Designing a minibinder for a MarR family regulator

A phenylalanine lies amid a helical surface, with hydrophobic neighbours beside it and charged side chains toward either end. This is the binding site on our target, a MarR family EPS-associated transcriptional regulator from a Gammaproteobacteria bacterium. Nobody has measured binding here: every structure and outcome is a computed prediction.

Target sequence: MTDNNKNNDKDLEVLRYLENQEKISQRELSANLGISLGKVNFILKALVEKGNVKARNFINNKNKRAYAYYLTPKGIEEKTRLTINFFKRKMQEYDDIKKELKQLEDEINKNKKENE

Starting binder, 63 residues in three helices: MDIREKLMDMVEMLMEDLKKTNNPHAQKIAEEMEEAKEKFKNSGGEDSVEEFYEFMREFLDEL

This is the structural model for those sequences.
Amino acid sequence: MTDNNKNNDKDLEVLRYLENQEKISQRELSANLGISLGKVNFILKALVEKGNVKARNFINNKNKRAYAYYLTPKGIEEKTRLTINFFKRKMQEYDDIKKELKQLEDEINKNKKENE
Amino acid sequence: MDIREKLMDMVEMLMEDLKKTNNPHAQKIAEEMEEAKEKFKNSGGEDSVEEFYEFMREFLDEL
Repeated sequence: MTDNNKNNDKDLEVLRYLENQEKISQRELSANLGISLGKVNFILKALVEKGNVKARNFINNKNKRAYAYYLTPKGIEEKTRLTINFFKRKMQEYDDIKKELKQLEDEINKNKKENE
Repeated sequence: MDIREKLMDMVEMLMEDLKKTNNPHAQKIAEEMEEAKEKFKNSGGEDSVEEFYEFMREFLDEL
């Protein structure tokens, strides 16, 4: 798996989480996704910069500044694009495995004919 | 690993995403995917897996 695919997969996970949880903290994202707070902050900053996510400040129940994150229409489309590309990659991986197994099967059958 | 179960999970995830978009083309494809999924769900055997896999490839190519 390439580094670009790892980054895209983490972007997809963040977008999926935000779609269902607007008032999730960066700490909660870090815990749920199993990545550092620094990585979460980097991903969110990049998504906001690209226009896929909006960040809004609000005052929580403790009168402290907190964040809410929203997928924009662009972000919804990007989430879908990343999902499509993820599936295409997984189907290609499956095709590659099938080819390898077919080659092994052909080798086995060739050996059987030679021994008969 | 159950390839039938994996394909069903992938289809359901993609269909859900497509239905949420504001794109009529994507929504129409999601409806077609749902029909193909139901036929696959009601069928059995490895031949139906390959047939459904090829339908999925065609759907993804249209997106």

Each candidate mutates the parent sequence, the best binder so far. Residues belong to the binder unless marked as the target's.

1. Arg57, on helix 3, forms a salt bridge with target Asp95. How does Arg57Lys rate as a modification? Beneficial, the prediction says, and it becomes the parent sequence. Lysine keeps the bridge and also rests against target Met91, so it probably suits a spot where charged and nonpolar surfaces meet.

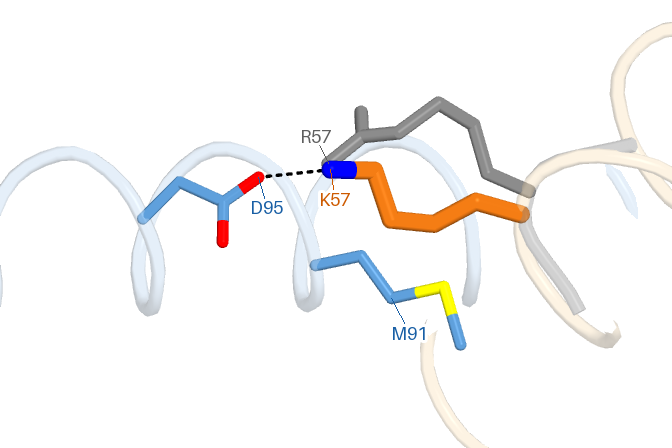
Arg57Lys beside target Met91 and Asp95, with the old side chain gray, the new one orange and target residues blue. Only one of the repeated predictions is pictured each time, with dashes for its possible hydrogen bonds; the text counts only contacts that most of the models share.

2. On helix 1, Leu14 touches target Phe87, Asp17 bonds with target Lys79 and Thr83, and Leu18 grazes target Thr80 and Ile84. Would Leu14Phe + Asp17Glu + Leu18Gly make a stronger or weaker binder? Much weaker, by prediction. No reliable binding arrangement emerges, so contacts cannot explain the loss, though glycine may destabilize the helix.

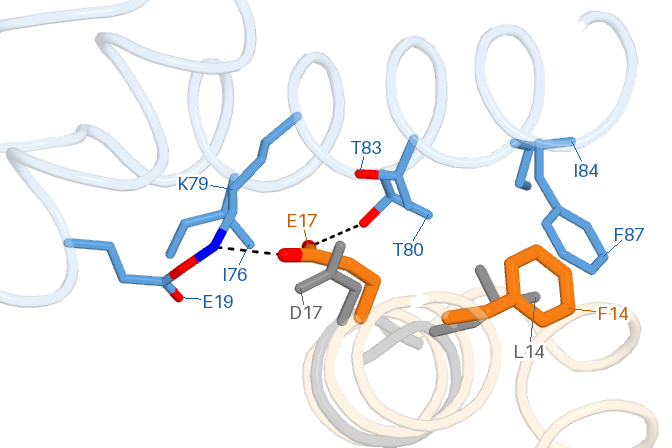
Asp17Glu and Leu14Phe near target Lys79, Thr83 and Phe87.

3. Leu60 nestles among target Ile84, Phe87, Lys88 and Met91. Is binding impaired by Leu60Phe? Yes, predicted binding suffers. The ring keeps those partners, but Met56 loses target Met91, and Glu54 comes near the similarly charged target Asp95. The extra bulk may disturb neighbouring packing.

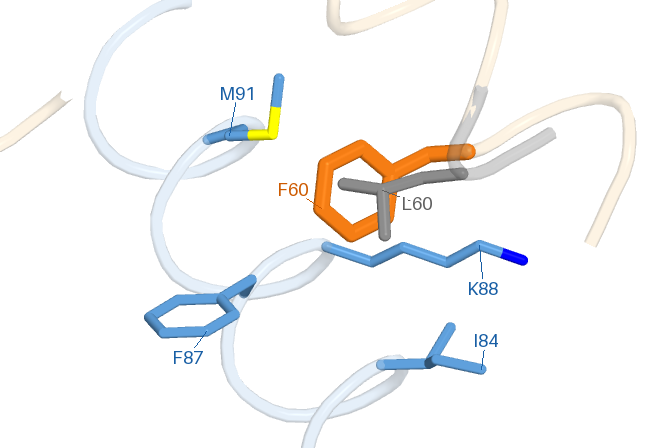
Leu60Phe among target Ile84, Phe87, Lys88 and Met91.

4. Met13 touches target Arg16 and Phe87, Thr21 meets target Glu77 and Thr80, and Met56 lies against target Met91. True or false: Met13Thr + Thr21Val + Met56Phe would outperform the parent sequence? True in the prediction, and all three carry forward. Thr13 retains target Phe87, Val21 retains target Thr80, and Phe56 reaches both target Phe87 and Met91. The added aromatic packing may help, although no mutation is tested alone.

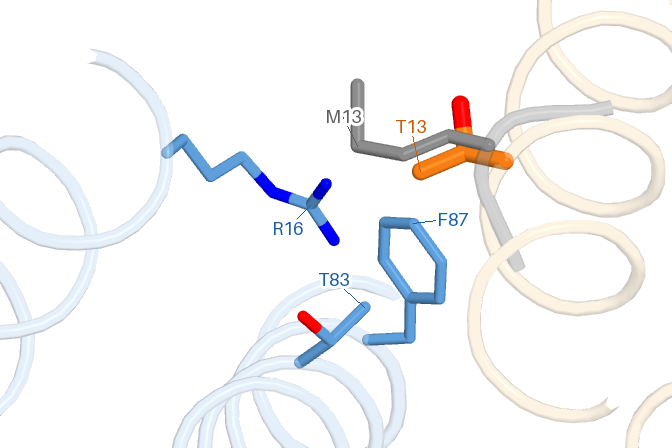
Met13Thr beside target Arg16, Thr83 and Phe87.

5. Thr13 and Leu14 touch target Phe87, while Glu50 and Lys57 pair with target Lys98 and Asp95, respectively. Would you keep Thr13Val + Leu14Ile + Glu50Arg + Lys57Gln or drop it? Drop it; predicted binding falls sharply. The binder cannot be placed reliably, perhaps because the charges behind those salt bridges are reversed or removed.

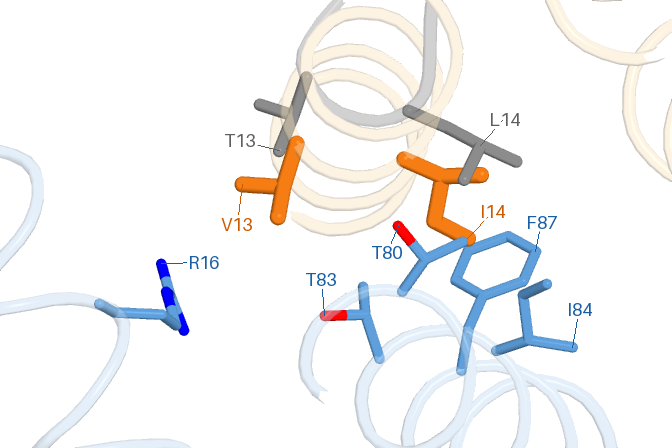
Leu14Ile and Thr13Val near target Arg16, Ile84 and Phe87.

6. Ile3 touches target Tyr94, Lys20 pairs with target Glu19, and the terminal Leu63 rests on target Ile84. What's the likely effect of Ile3Leu + Lys20Arg + Leu63Phe? A predicted loss in binding. Each replacement keeps its partner, but Leu14 loses target Phe87 and Val21 loses target Thr80, suggesting that packing loosens elsewhere.

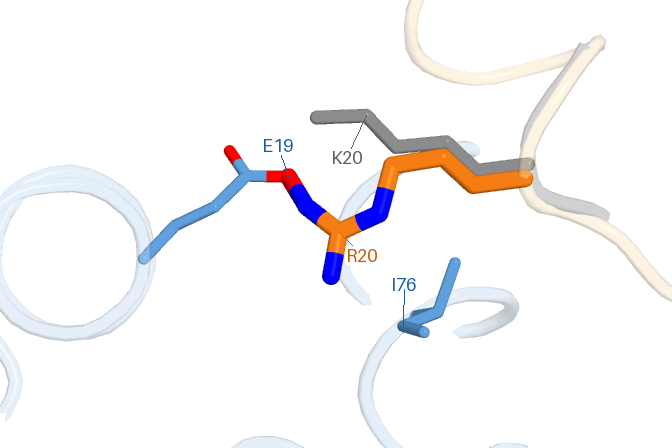
Lys20Arg beside target Glu19 and Ile76.

7. Ile3 lies against target Tyr94, Asp61 only brushes target Lys88, and Ala26 and Glu35 have no lasting target contact. How does Ile3Leu + Ala26Tyr + Glu35Lys + Asp61Asn rate? Beneficial, as computed, and this is the new parent sequence. Tyr26 now reaches from helix 2 to target Thr80, while the other positions behave as before. That wider footprint is a plausible cause, but the gain belongs to the whole set.

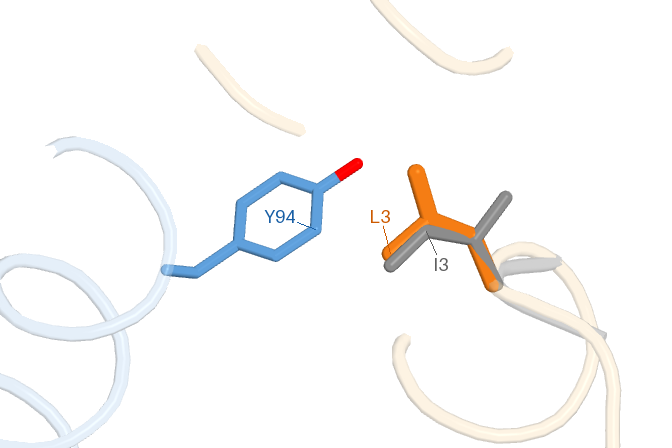
Ile3Leu beside target Tyr94.

8. Met10 and Leu60 contact target Phe87, while target Asp95 takes a hydrogen bond from binder Tyr53 and a salt bridge from binder Lys57. Would Met10Ile + Tyr53Phe + Lys57Arg + Leu60Arg be stronger or weaker? Far weaker, by prediction. Phe53 and Arg57 make neither bond, and Arg60 pairs with target Asp95 instead, abandoning target Ile84 and Phe87. The new bridge apparently cannot repay the lost bonds and packing.

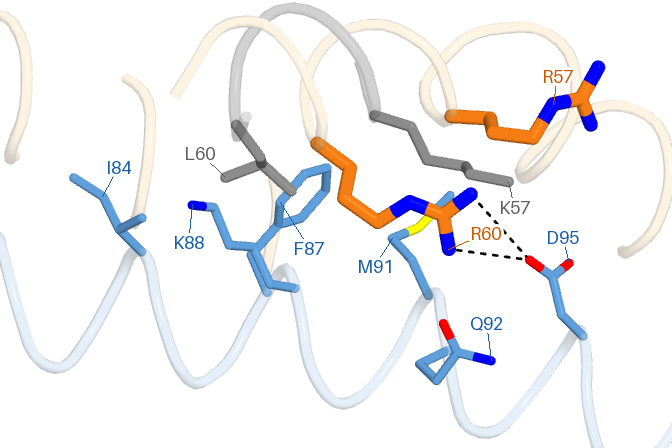
Leu60Arg and Lys57Arg near target Phe87, Lys88, Met91 and Asp95.

9. Asp2 and Asp9 have no persistent target partners, and Lys20 pairs with target Glu19. Is binding impaired by Asp2Thr + Asp9Ser + Lys20Gln? No, predicted binding is preserved, and the parent sequence stays. Gln20 hydrogen-bonds to target Glu19 and Lys79, plausibly making up for the salt bridge.

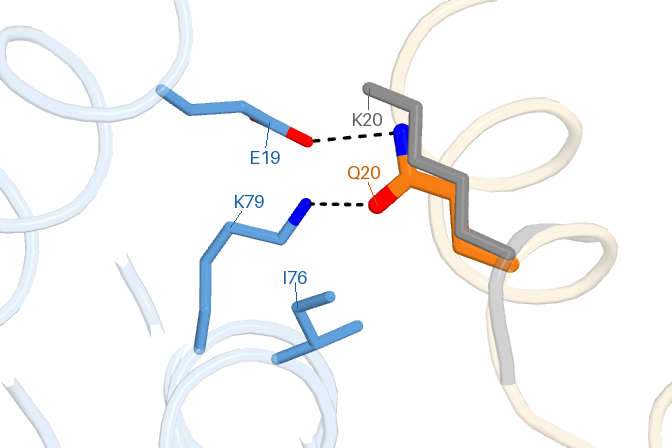
Lys20Gln beside target Glu19, Ile76 and Lys79.

10. Met10 touches target Phe87 and Met91, Lys20 pairs with target Glu19, and Leu60 covers target Ile84, Phe87 and Lys88. True or false: Met10Tyr + Lys20Tyr + Leu60Glu would beat the parent sequence? False; it is predicted to underperform badly. The binder shifts, Tyr10 trades target Met91 for target Arg16, Tyr20 meets target Ile76, and Glu60 keeps only target Lys88. A carboxylate probably suits this largely nonpolar patch poorly.

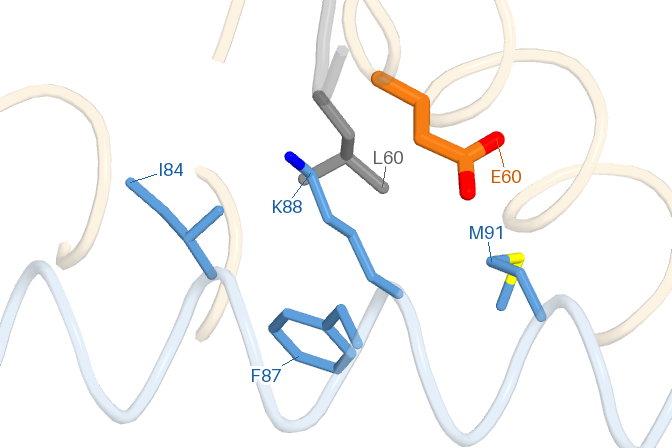
Leu60Glu among target Ile84, Phe87, Lys88 and Met91.

11. Met10, Thr13 and Leu60 surround target Phe87, and Val21 touches target Ile76, Glu77 and Thr80. Would you keep Met10Ser + Thr13Phe + Val21His + Leu60Val? Drop it; modelled binding suffers greatly. His21 adds a hydrogen bond to target Thr80, but Ser10 misses target Met91, Val60 misses target Phe87, and Asp17 loses its bridge to target Arg16. The central packing may be too disrupted.

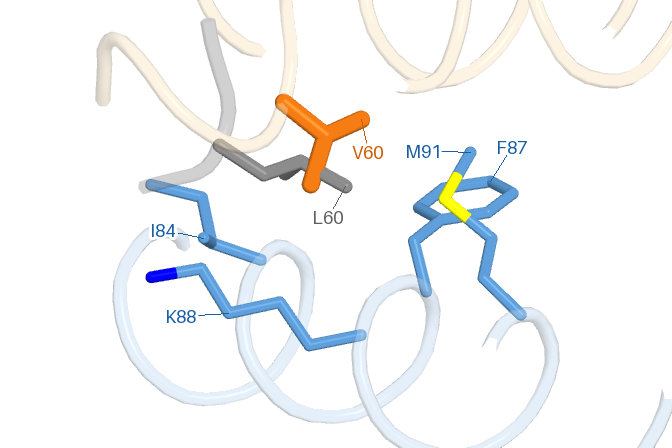
Leu60Val among target Ile84, Phe87, Lys88 and Met91.

12. Met10, Leu14 and Leu60 all press against target Phe87. What's the likely effect of Met10Glu + Leu14Gly + Leu60Phe? A large predicted loss. There is no trustworthy complex to inspect, but adding charge, removing a side chain and enlarging another could dismantle this hydrophobic cluster.

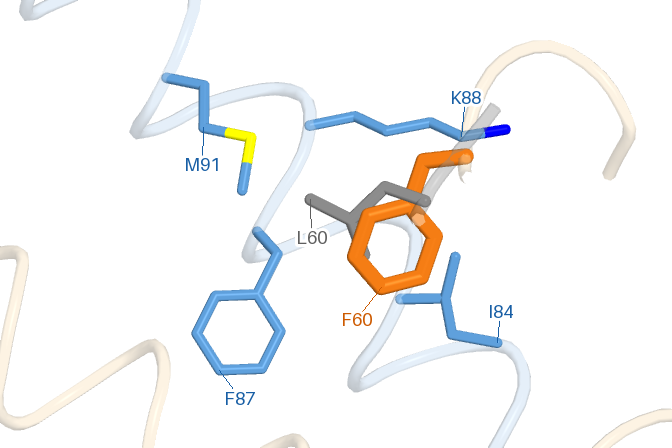
Leu60Phe near target Ile84, Phe87, Lys88 and Met91.

13. Leu63 ends the chain against target Ile84. How does Leu63Trp rate? Harmful, according to the prediction. Tryptophan keeps that contact, but Leu14 moves from target Phe87 to target Ile84, and both Val21 and Tyr26 leave target Thr80. As in candidate 6, a large ring here seems to unsettle packing farther away.

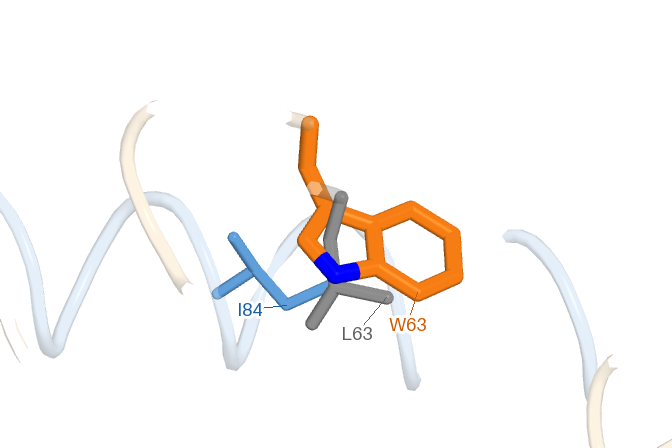
Leu63Trp beside target Ile84.

14. Met10 touches target Phe87 and Met91, Val21 sits by target Thr80, and Lys20 and Lys57 pair with target Glu19 and Asp95. Would Met10Asn + Lys20Leu + Val21Asn + Lys57His bind more strongly or more weakly? Much more weakly, as modelled. Asn21 hydrogen-bonds to target Glu77 and Thr80, but the lysines' bridges vanish and Asn10 misses target Met91. Those losses probably outweigh the new bonds.

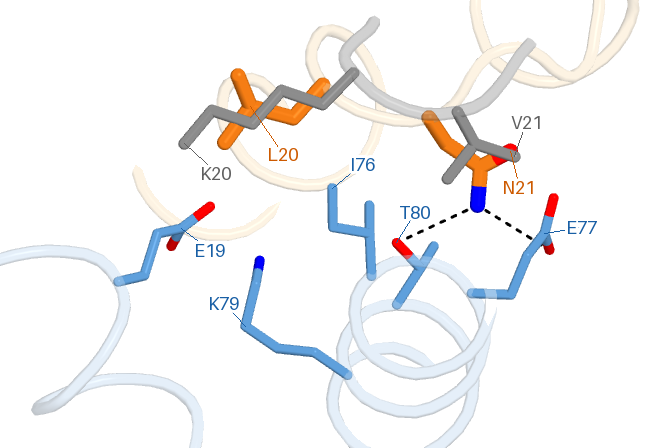
Val21Asn and Lys20Leu near target Glu19, Ile76, Glu77 and Thr80.

15. Lys20 forms a salt bridge with target Glu19. Is binding impaired by Lys20Gln alone? No, computed binding is about the same, and the parent sequence keeps lysine. Glutamine again hydrogen-bonds to target Glu19 and Lys79, suggesting that a neutral polar side chain is enough here.

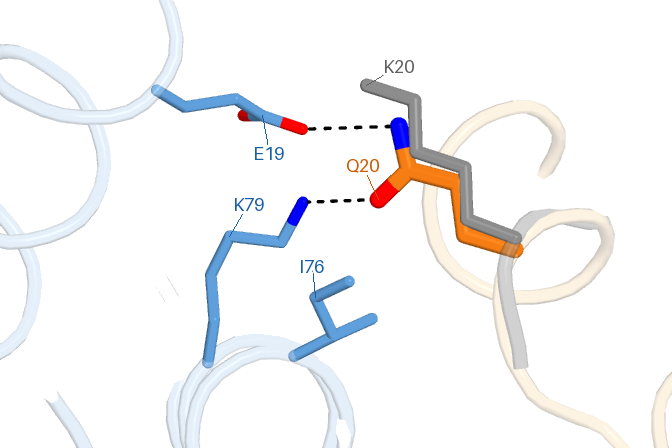
Lys20Gln with target Glu19, Ile76 and Lys79.

16. Lys28 has no stable target contact, Leu60 covers target Ile84, Phe87 and Lys88, and Leu63 touches target Ile84. True or false: Lys28Arg + Leu60Val + Leu63Ala would outperform the parent sequence? False; the prediction is a tie, so nothing carries forward. Val60 contacts target Phe87, Lys88 and Met91, while Ala63 and Tyr26 touch target Ile84. Smaller nonpolar residues appear tolerable, so Val60 alone is unlikely to explain candidate 11.

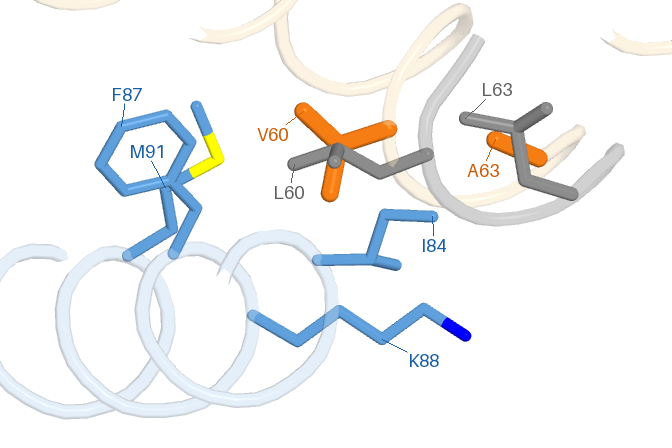
Leu60Val and Leu63Ala near target Ile84, Phe87, Lys88 and Met91.

17. Gly44 sits in a loop with no regular target partner. Would you keep Gly44Val or drop it? Either way; predicted binding hardly shifts, and glycine stays. Valine finds no partner either, which probably explains the tie.

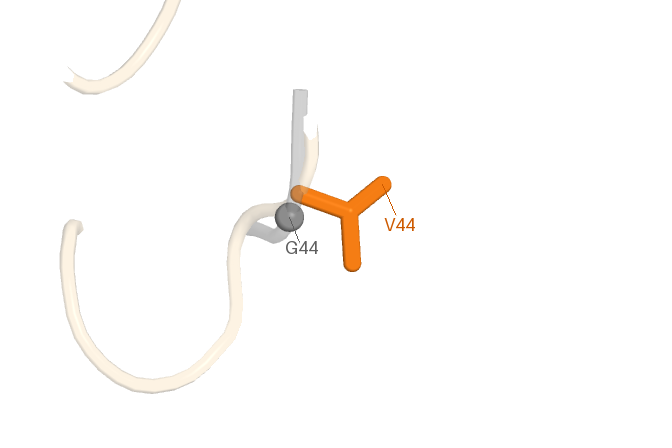
Gly44Val, with no target residue close enough to draw.

The best design is candidate 7, predicted to bind far better than the start. It carries Ile3Leu + Met13Thr + Thr21Val + Ala26Tyr + Glu35Lys + Met56Phe + Arg57Lys + Asp61Asn.

Final sequence: MDLREKLMDMVETLMEDLKKVNNPHYQKIAEEMEKAKEKFKNSGGEDSVEEFYEFFKEFLNEL

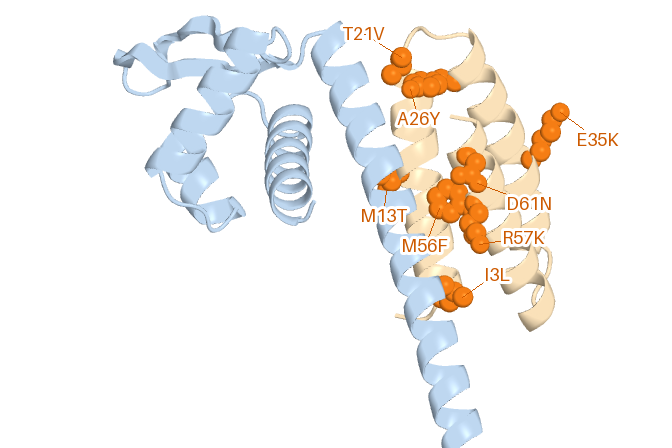
The final complex, with the target pale blue, the binder pale orange and side chains that differ from the start as orange spheres.

The predictions favor a nonpolar cradle around target Ile84, Phe87 and Met91, built from binder Met10, Leu14, Phe56 and Leu60, with Thr13 alongside. Leu3 extends it to target Tyr94, and Val21 and Tyr26 to target Thr80. Polar partners frame this core: Asp17 for target Arg16, Lys79 and Thr83, lysine or glutamine at position 20 for target Glu19, and Tyr53 and Lys57 for target Asp95. Lys57 is the only improvement isolated by a single mutation.

They disfavor aromatic bulk at binder positions 60 and 63, where leucine or a smaller nonpolar residue serves better. Charging position 60, replacing Met10 or Leu14, and losing the bridge from position 57 all accompany large predicted losses, though always alongside other mutations, so their individual costs remain uncertain.